The binder covered a largely hydrophobic surface of a BMC domain-containing protein from Bacillota, where a strand lay beside the end of a helix. Around this patch were the target's N-terminal methionines, a loop, several charged side chains and its C-terminal tail.

The target sequence was: MMNSIGLVEVKNVSKGIVVTDEMLKSAGIVLISSGSVCPGKFVTIVGGELSAIHAAVDRAELIAGDALIDKFVIGNLGDNVFEAICGTADVKEKKAFGIVETFTAASAIQAADAAVKAGDIELIEVRVARGLGGKCFVSMTGDVADVKAGVEAGARIATEQGVLINTEVIANPHPELWEAVL

The starting design was a helical minibinder of 91 residues: MTLKELILKFLKDIAGVTEKEVDQMIKRAFDKSDDAEQTALAILFDSKRRIEKANPDYFTNANNAKLSRKNREDWRKFAKEVFKKVEKLRQ

Structure prediction before any mutation:
């Protein structure tokens, strides 16, 4: 049912609030995140079924008008993307560690989807909350070759959008590292 | 413990939620989807937003990393219990 994500970014807080209200009035829409991003922009992220997401984003675009900065829809998300965004992923095996850091939530979510589709990895977290000064990331674990493939796929997305900050792969993490990154 | 009691116990002190707000949260989540996993995620996203609004540093605190790691552990335990109880209710 919920297999898709929609994102709308607008120029100001007031329009962002109206857009968020309108999106939530659509049936089957779950609010993932809504709030200011510096400076003076507003981002709303919703989850739902693909057709519901398209409808919500289309209405948001209509309401936003000239205030619209960006929009996107990702359908048929890879496994565990929602759990990773929620911070509730249940990592089964702790192997190599990978991370892709980006300036935008849109890129972090797309990188997460690309990563799980490029390699046999488990997502740990997709951090889209404001607590990172607006910076976002996706972290993952799996066999080192799969983690390298996932990080490379995610980094390509962020690079093409001009918002990649950094990537790292740790092939054989110290056991205590997992206390810090989980 | 019921799903309502679980949510209220976890969120009351962290986010100041009331019993009425928990009732509304549960109703909205169950009305949006018949799927147990999606119902649980709706509850968890609502809970996470409420926590972050009340305490922006709950999940990440540069000045107290030990506390925020403990908070993330508590959150994951809470989330597992929410999934478990929603699955039981959706049977």
């Amino acid at each position: 049912m919920m297999n898709s994500i929609g994102l709308v970014e607008v120029k100001n807080v007031s329009k962002g609030i109206v857009v968020t209200d309108e999106m939530l009035k659509s049936a089957g829409i779950v609010l993932i995140s809504s709030g200011s991003v510096c400076p003076g922009k507003f981002v709303t992220i919703v989850g739902g079924e693909l057709s519901a997401i398209h409808a919500a984003v289309d209405r948001a675009e209509l309401i936003a008008g000239d205030a619209l900065i960006d929009k996107f829809v990702i359908g048929n998300l890879g496994d565990n993307v929602f759990e990773a965004i929620c911070g509730t992923a249940d990592v089964k095996e702790k192997k190599a560690f990978g991370i892709v850091e980006t300036f935008t939530a849109a890129s972090a979510i797309q990188a997460a989807d690309a990563a799980v589709k490029a390699g046999d990895i488990e997502l740990i977290e997709v951090r889209v909350a404001r607590g990172l000064g607006g910076k976002c990331f996706v972290s993952m674990t799996g066999d080192v070759a799969d983690v390298k493939a996932g990080v490379e796929a995610g980094a390509r997305i962020a690079t093409e959008q001009g918002v990649l900050i950094n990537t790292e792969v740790i092939a054989n993490p110290h056991p205590e590292l997992w206390e810090a990154v989980l | 413990m019921t799903l309502k009691e679980l949510i209220l116990k976890f969120l009351k002190d962290i986010a100041g939620v009331t019993e009425k707000e928990v009732d509304q949260m549960i109703k909205r989540a169950f009305d949006k989807s018949d799927d147990a996993e999606q119902t649980a995620l709706a509850i968890l996203f609502d809970s996470k937003r409420r926590i972050e609004k009340a305490n922006p540093d709950y999940f990440t605190n540069a000045n107290n990393a030990k506390l925020s790691r403990k908070n993330r552990e508590d959150w994951r335990k809470f989330a597992k219990e929410v999934f478990k109880k929603v699955e039981k209710l959706r049977q």

All structures were predicted, and all outcomes were computed from them rather than measured. In each round a script made one or more swaps in the incumbent, the best binder so far.

The first round made A79G in binder helix 4, and predicted affinity was higher. Alanine had rested against target T88, which glycine only grazed, but binder W75 now lay against target G87 and binder K80 against target D90. Removing the methyl group may have let the helix settle closer to this loop. The swap was kept.

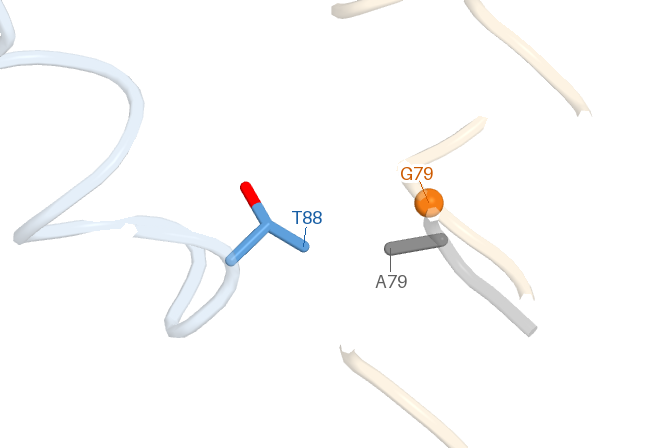
A79G beside target T88, with the old side chain in gray, the new one in orange and target residues in blue. Only one of the repeated predictions is pictured each time, with dashes for its possible hydrogen bonds; the discussion ignores those that don't recur across predictions.

Round 2 tried F45W in helix 3, which was expected to reduce affinity greatly. Phenylalanine had sat among target V30, I32, I85 and C86. Tryptophan exchanged V30 for target F82, while binder L41 lost target M2 and F82, suggesting that the larger ring disturbed the neighbouring packing. F45 stayed.

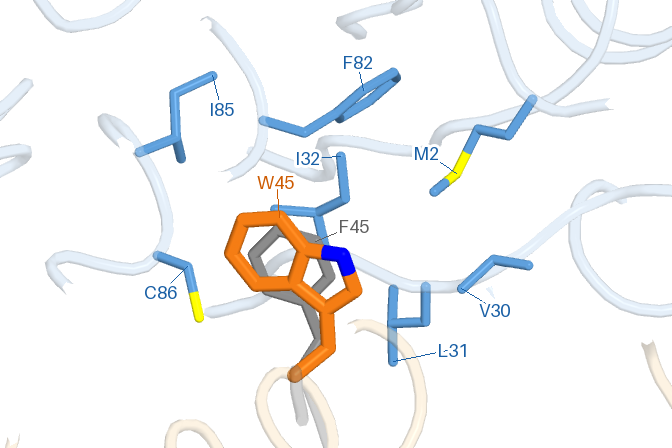
F45W among target V30, I32, F82, I85 and C86.

In round 3, A65I and E73K together raised predicted affinity. Neither helix 4 position touched the target consistently, before or after. Binder R76 gained hydrogen bonds to the backbone of target A89 and I124, but the contacts offered no direct explanation, and neither swap could be credited alone. Both were carried forward.

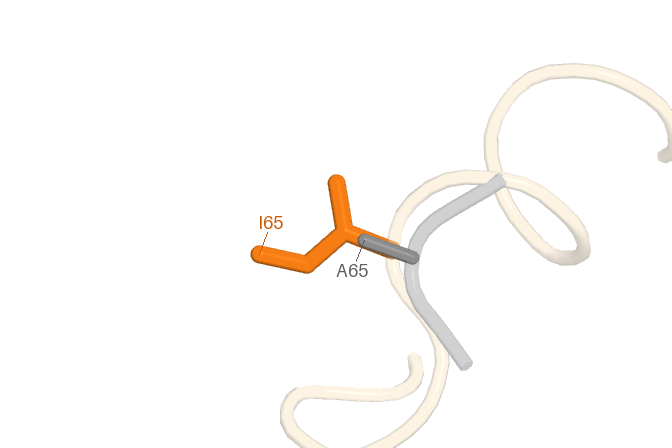
A65I, with the old binder laid onto the new pose and no target residue near enough to draw.

Round 4 paired F45L with R69L, and predicted affinity was far lower. Leucine at 45 held target I32 and C86 but lost V30, F82 and I85. In helix 4, leucine at 69 still met target E179 and A180, without arginine's hydrogen bond to the E179 backbone. Either loss could have mattered, and the pair was discarded.

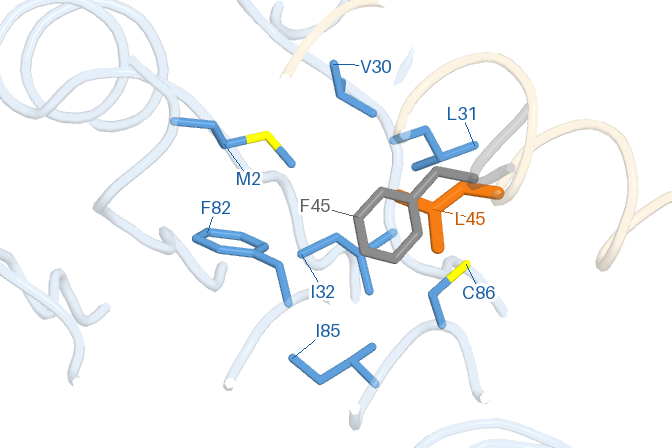
F45L with target V30, I32, F82, I85 and C86.

E37D, in round 5, left predicted affinity about the same. This helix 3 glutamate lay near two like charges, target D79 and E83. The shorter aspartate remained close to E83, so any repulsion was probably relieved only in part. The incumbent was retained.

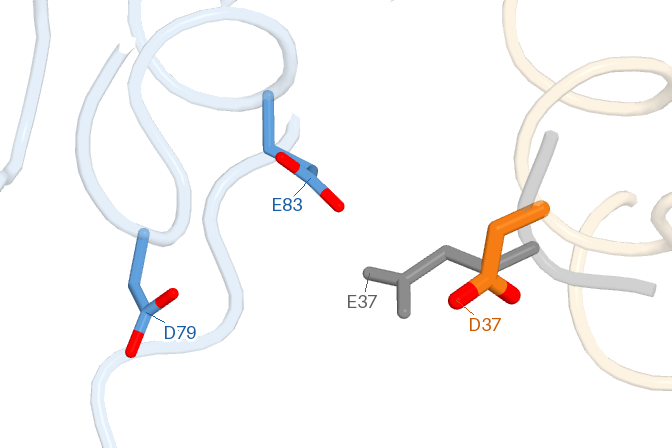
E37D near target D79 and E83.

Round 6 introduced K48E in helix 3, and predicted affinity fell sharply. Lysine had leaned on target C86 and hydrogen-bonded to the backbone of I85 and C86. Exposed carbonyls at the end of a helix suit a positive donor and would tend to repel glutamate. This remained an inference, because the variant could not be placed reliably on the target. It was dropped.

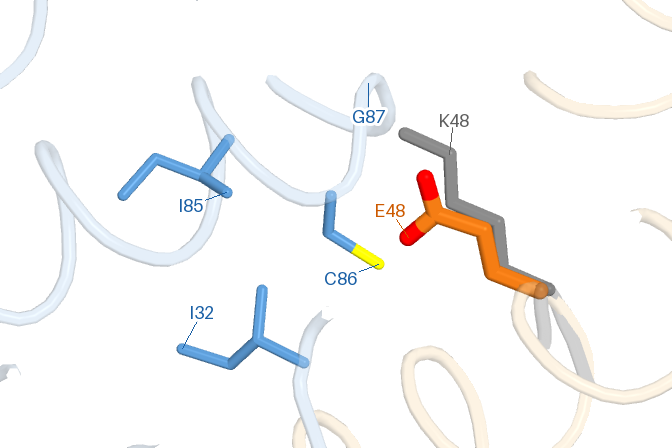
K48E laid onto the earlier design's pose, beside target I32, I85, C86 and G87.

The swap in round 7, W75L in helix 4, was expected to reduce affinity. Tryptophan had covered target G87 and T88 and hydrogen-bonded to the C86 backbone. Leucine, smaller and lacking a side-chain donor, kept only the T88 contact. Both the breadth of the indole and its NH plausibly helped, and W75 remained.

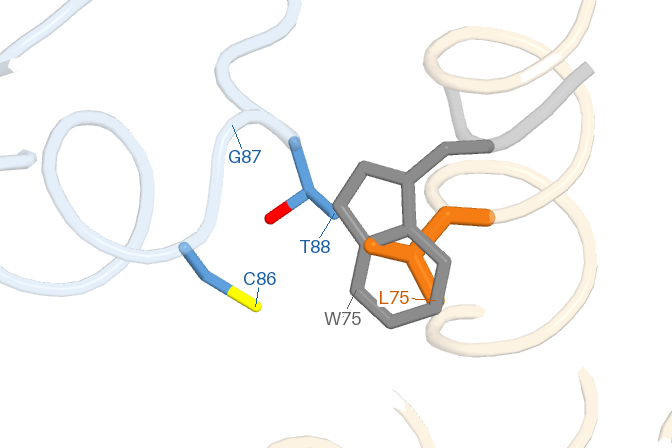
W75L against target C86, G87 and T88.

Round 8 made F45L alone, giving much lower predicted affinity. Leucine touched only target S33 and C86, the binder shifted its pose, and binder K32 lost its hydrogen bond to the target I29 backbone. The swap was therefore damaging even without R69L, perhaps because the phenyl ring held helix 3 in register. It was rejected.

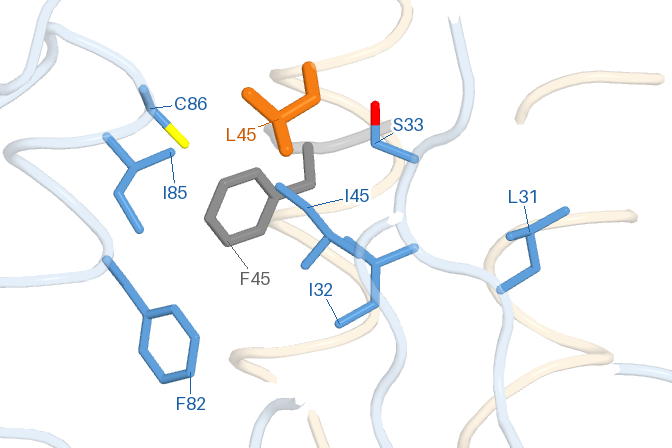
F45L amid target I32, S33, F82, I85 and C86.

Q38N and K48T came together in round 9 and were expected to reduce affinity substantially. In helix 3, asparagine preserved glutamine's contacts with target M1 and M2 but lost a hydrogen bond to D79. Threonine scarcely reached target C86 and made none of lysine's backbone bonds. Its short reach was a plausible cause, although the effects were not separated. Neither swap was kept.

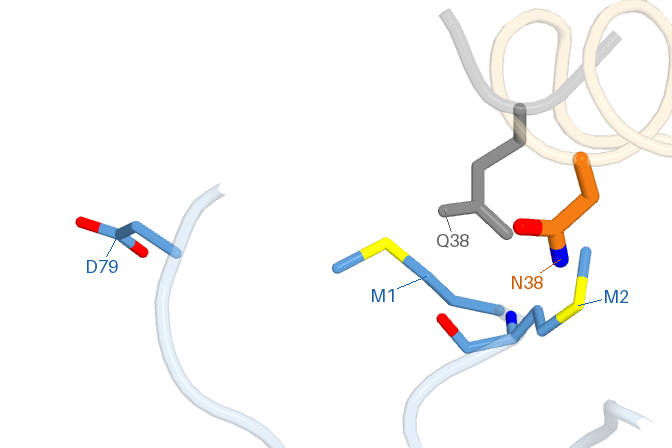
Q38N with target M1, M2 and D79.

With F83M in round 10, predicted affinity was essentially unchanged. This helix 4 phenylalanine had only brushed target E83 and T88, and methionine made no lasting contact, so there was apparently little to lose. The incumbent stood.

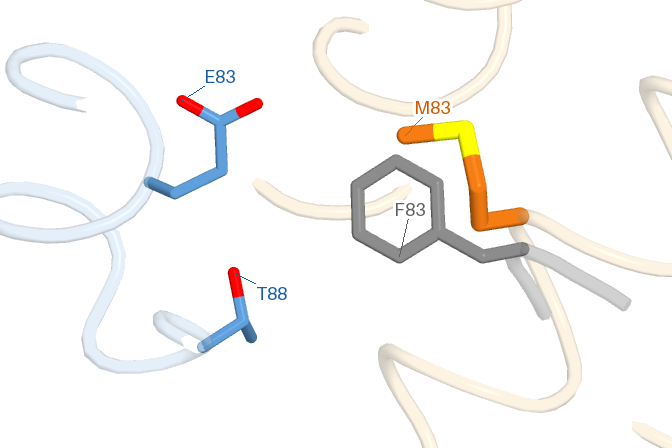
Binder swap F83M near target E83 and T88.

Round 11 combined K48Y and R49K in helix 3, for a far lower predicted affinity. In the incumbent, K48 bonded to the backbone of target I85 and C86, while R49 lay along target L31. The variant had no dependable pose from which to read new contacts. The result agreed with the other losses of K48, though R49K may have contributed, and both were set aside.

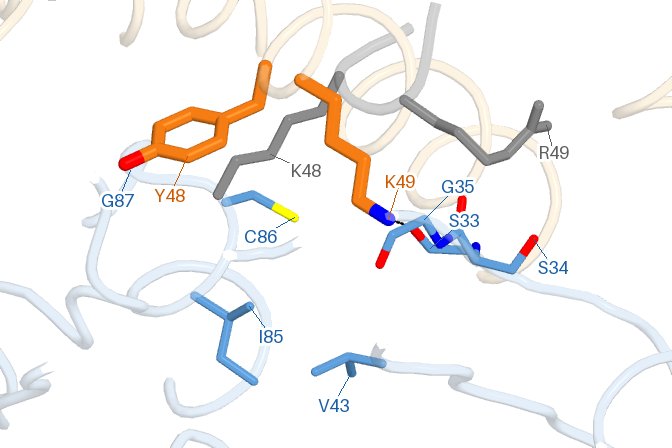
K48Y and R49K with target S33, S34, I85, C86 and G87.

In round 12, K32M with F45I lowered predicted affinity steeply. In helix 2, methionine traded lysine's hydrogen bond to the target I29 backbone for packing against target M2, G28, I29 and V30. Isoleucine at 45 retained most of the ring's partners, gaining target M2 and losing I85. A branched side chain may have fitted this patch less well than a flat ring, but the cost could not be assigned to one swap. The incumbent was unchanged.

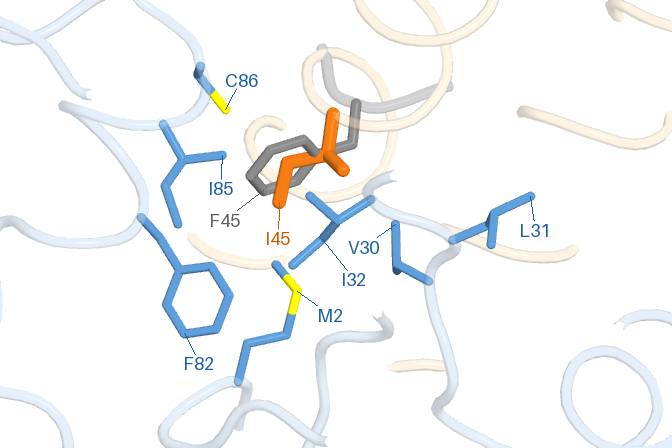
F45I among target M2, V30, I32, F82, I85 and C86.

Round 13 tried L41W in helix 3, which was expected to enhance affinity. Tryptophan kept leucine's contacts with target M2, F82 and E83 and extended to C86, against which binder W75 now also packed. The broader ring seemed to fill out the interface around C86, outweighing the contacts that binder Q38 lost with target M1 and M2. This variant became the incumbent.

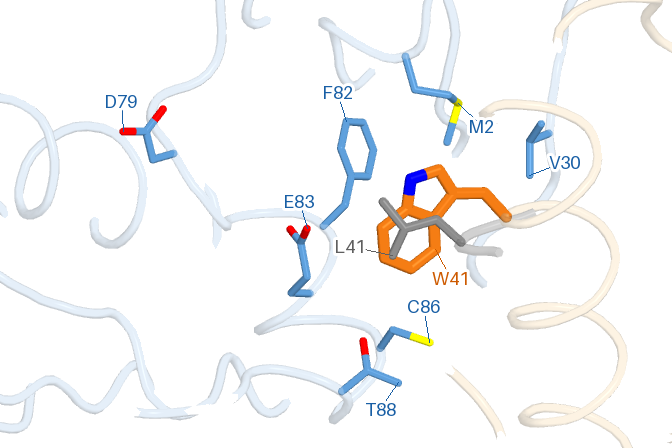
L41W beside target M2, F82, E83 and C86.

A42G, in round 14, made little difference to predicted affinity. The helix 3 alanine had sat against target V30, which glycine hardly reached, and nothing else changed at the interface. That methyl contact appeared dispensable, but the swap was not adopted.

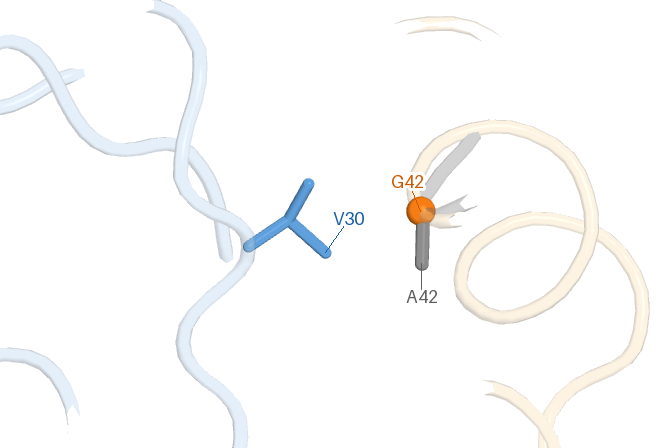
A42G next to target V30.

Round 15 made R69M in helix 4, and predicted affinity held roughly level. Methionine lay against target E179 as arginine had, suggesting that the positive charge added little despite the neighbouring acid. R69 was retained.

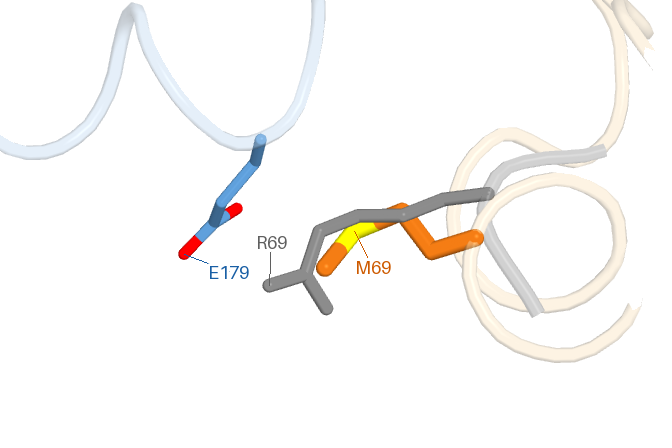
R69M alongside target E179.

The best design overall was that of round 13, carrying L41W, A65I, E73K and A79G. Its modelled interface was confident, and its predicted affinity was far higher than that of the starting binder.

Its sequence was: MTLKELILKFLKDIAGVTEKEVDQMIKRAFDKSDDAEQTAWAILFDSKRRIEKANPDYFTNANNIKLSRKNRKDWRKFGKEVFKKVEKLRQ

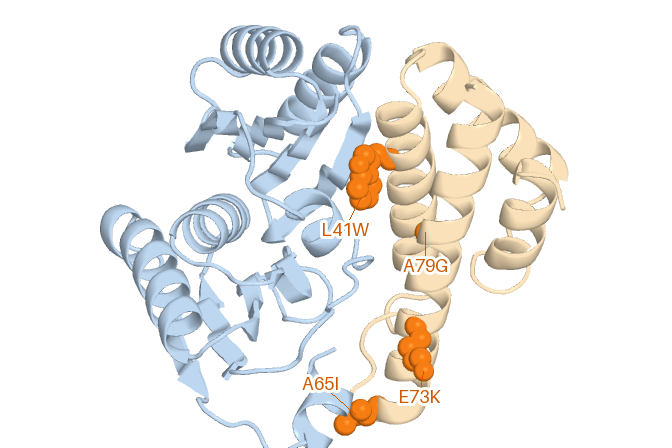
The final complex, with the target in pale blue, the binder in pale orange and the side chains that differ from the start as orange spheres.

The predictions favored a binder that surrounded target C86 with aromatic side chains and offered hydrogen bonds to the backbone there. In helix 3, this meant phenylalanine at 45 to span target I32, I85 and C86, tryptophan rather than leucine at 41 to cover target M2, F82, E83 and C86, and a long, positive donor, lysine, at 48. In helix 4, it meant tryptophan at 75 along target C86, G87 and T88, with glycine at 79 apparently leaving room for that loop. Binder I65 and K73 were favored as a pair, for reasons the contacts did not reveal.

The changes to avoid, by the same predictions, were a larger ring or an aliphatic side chain at 45, leucine at 75, and an acid at 48, where threonine and tyrosine also fared badly in paired swaps. Binder positions 37, 42, 69 and 83 each tolerated the one substitute tried, without a predicted gain.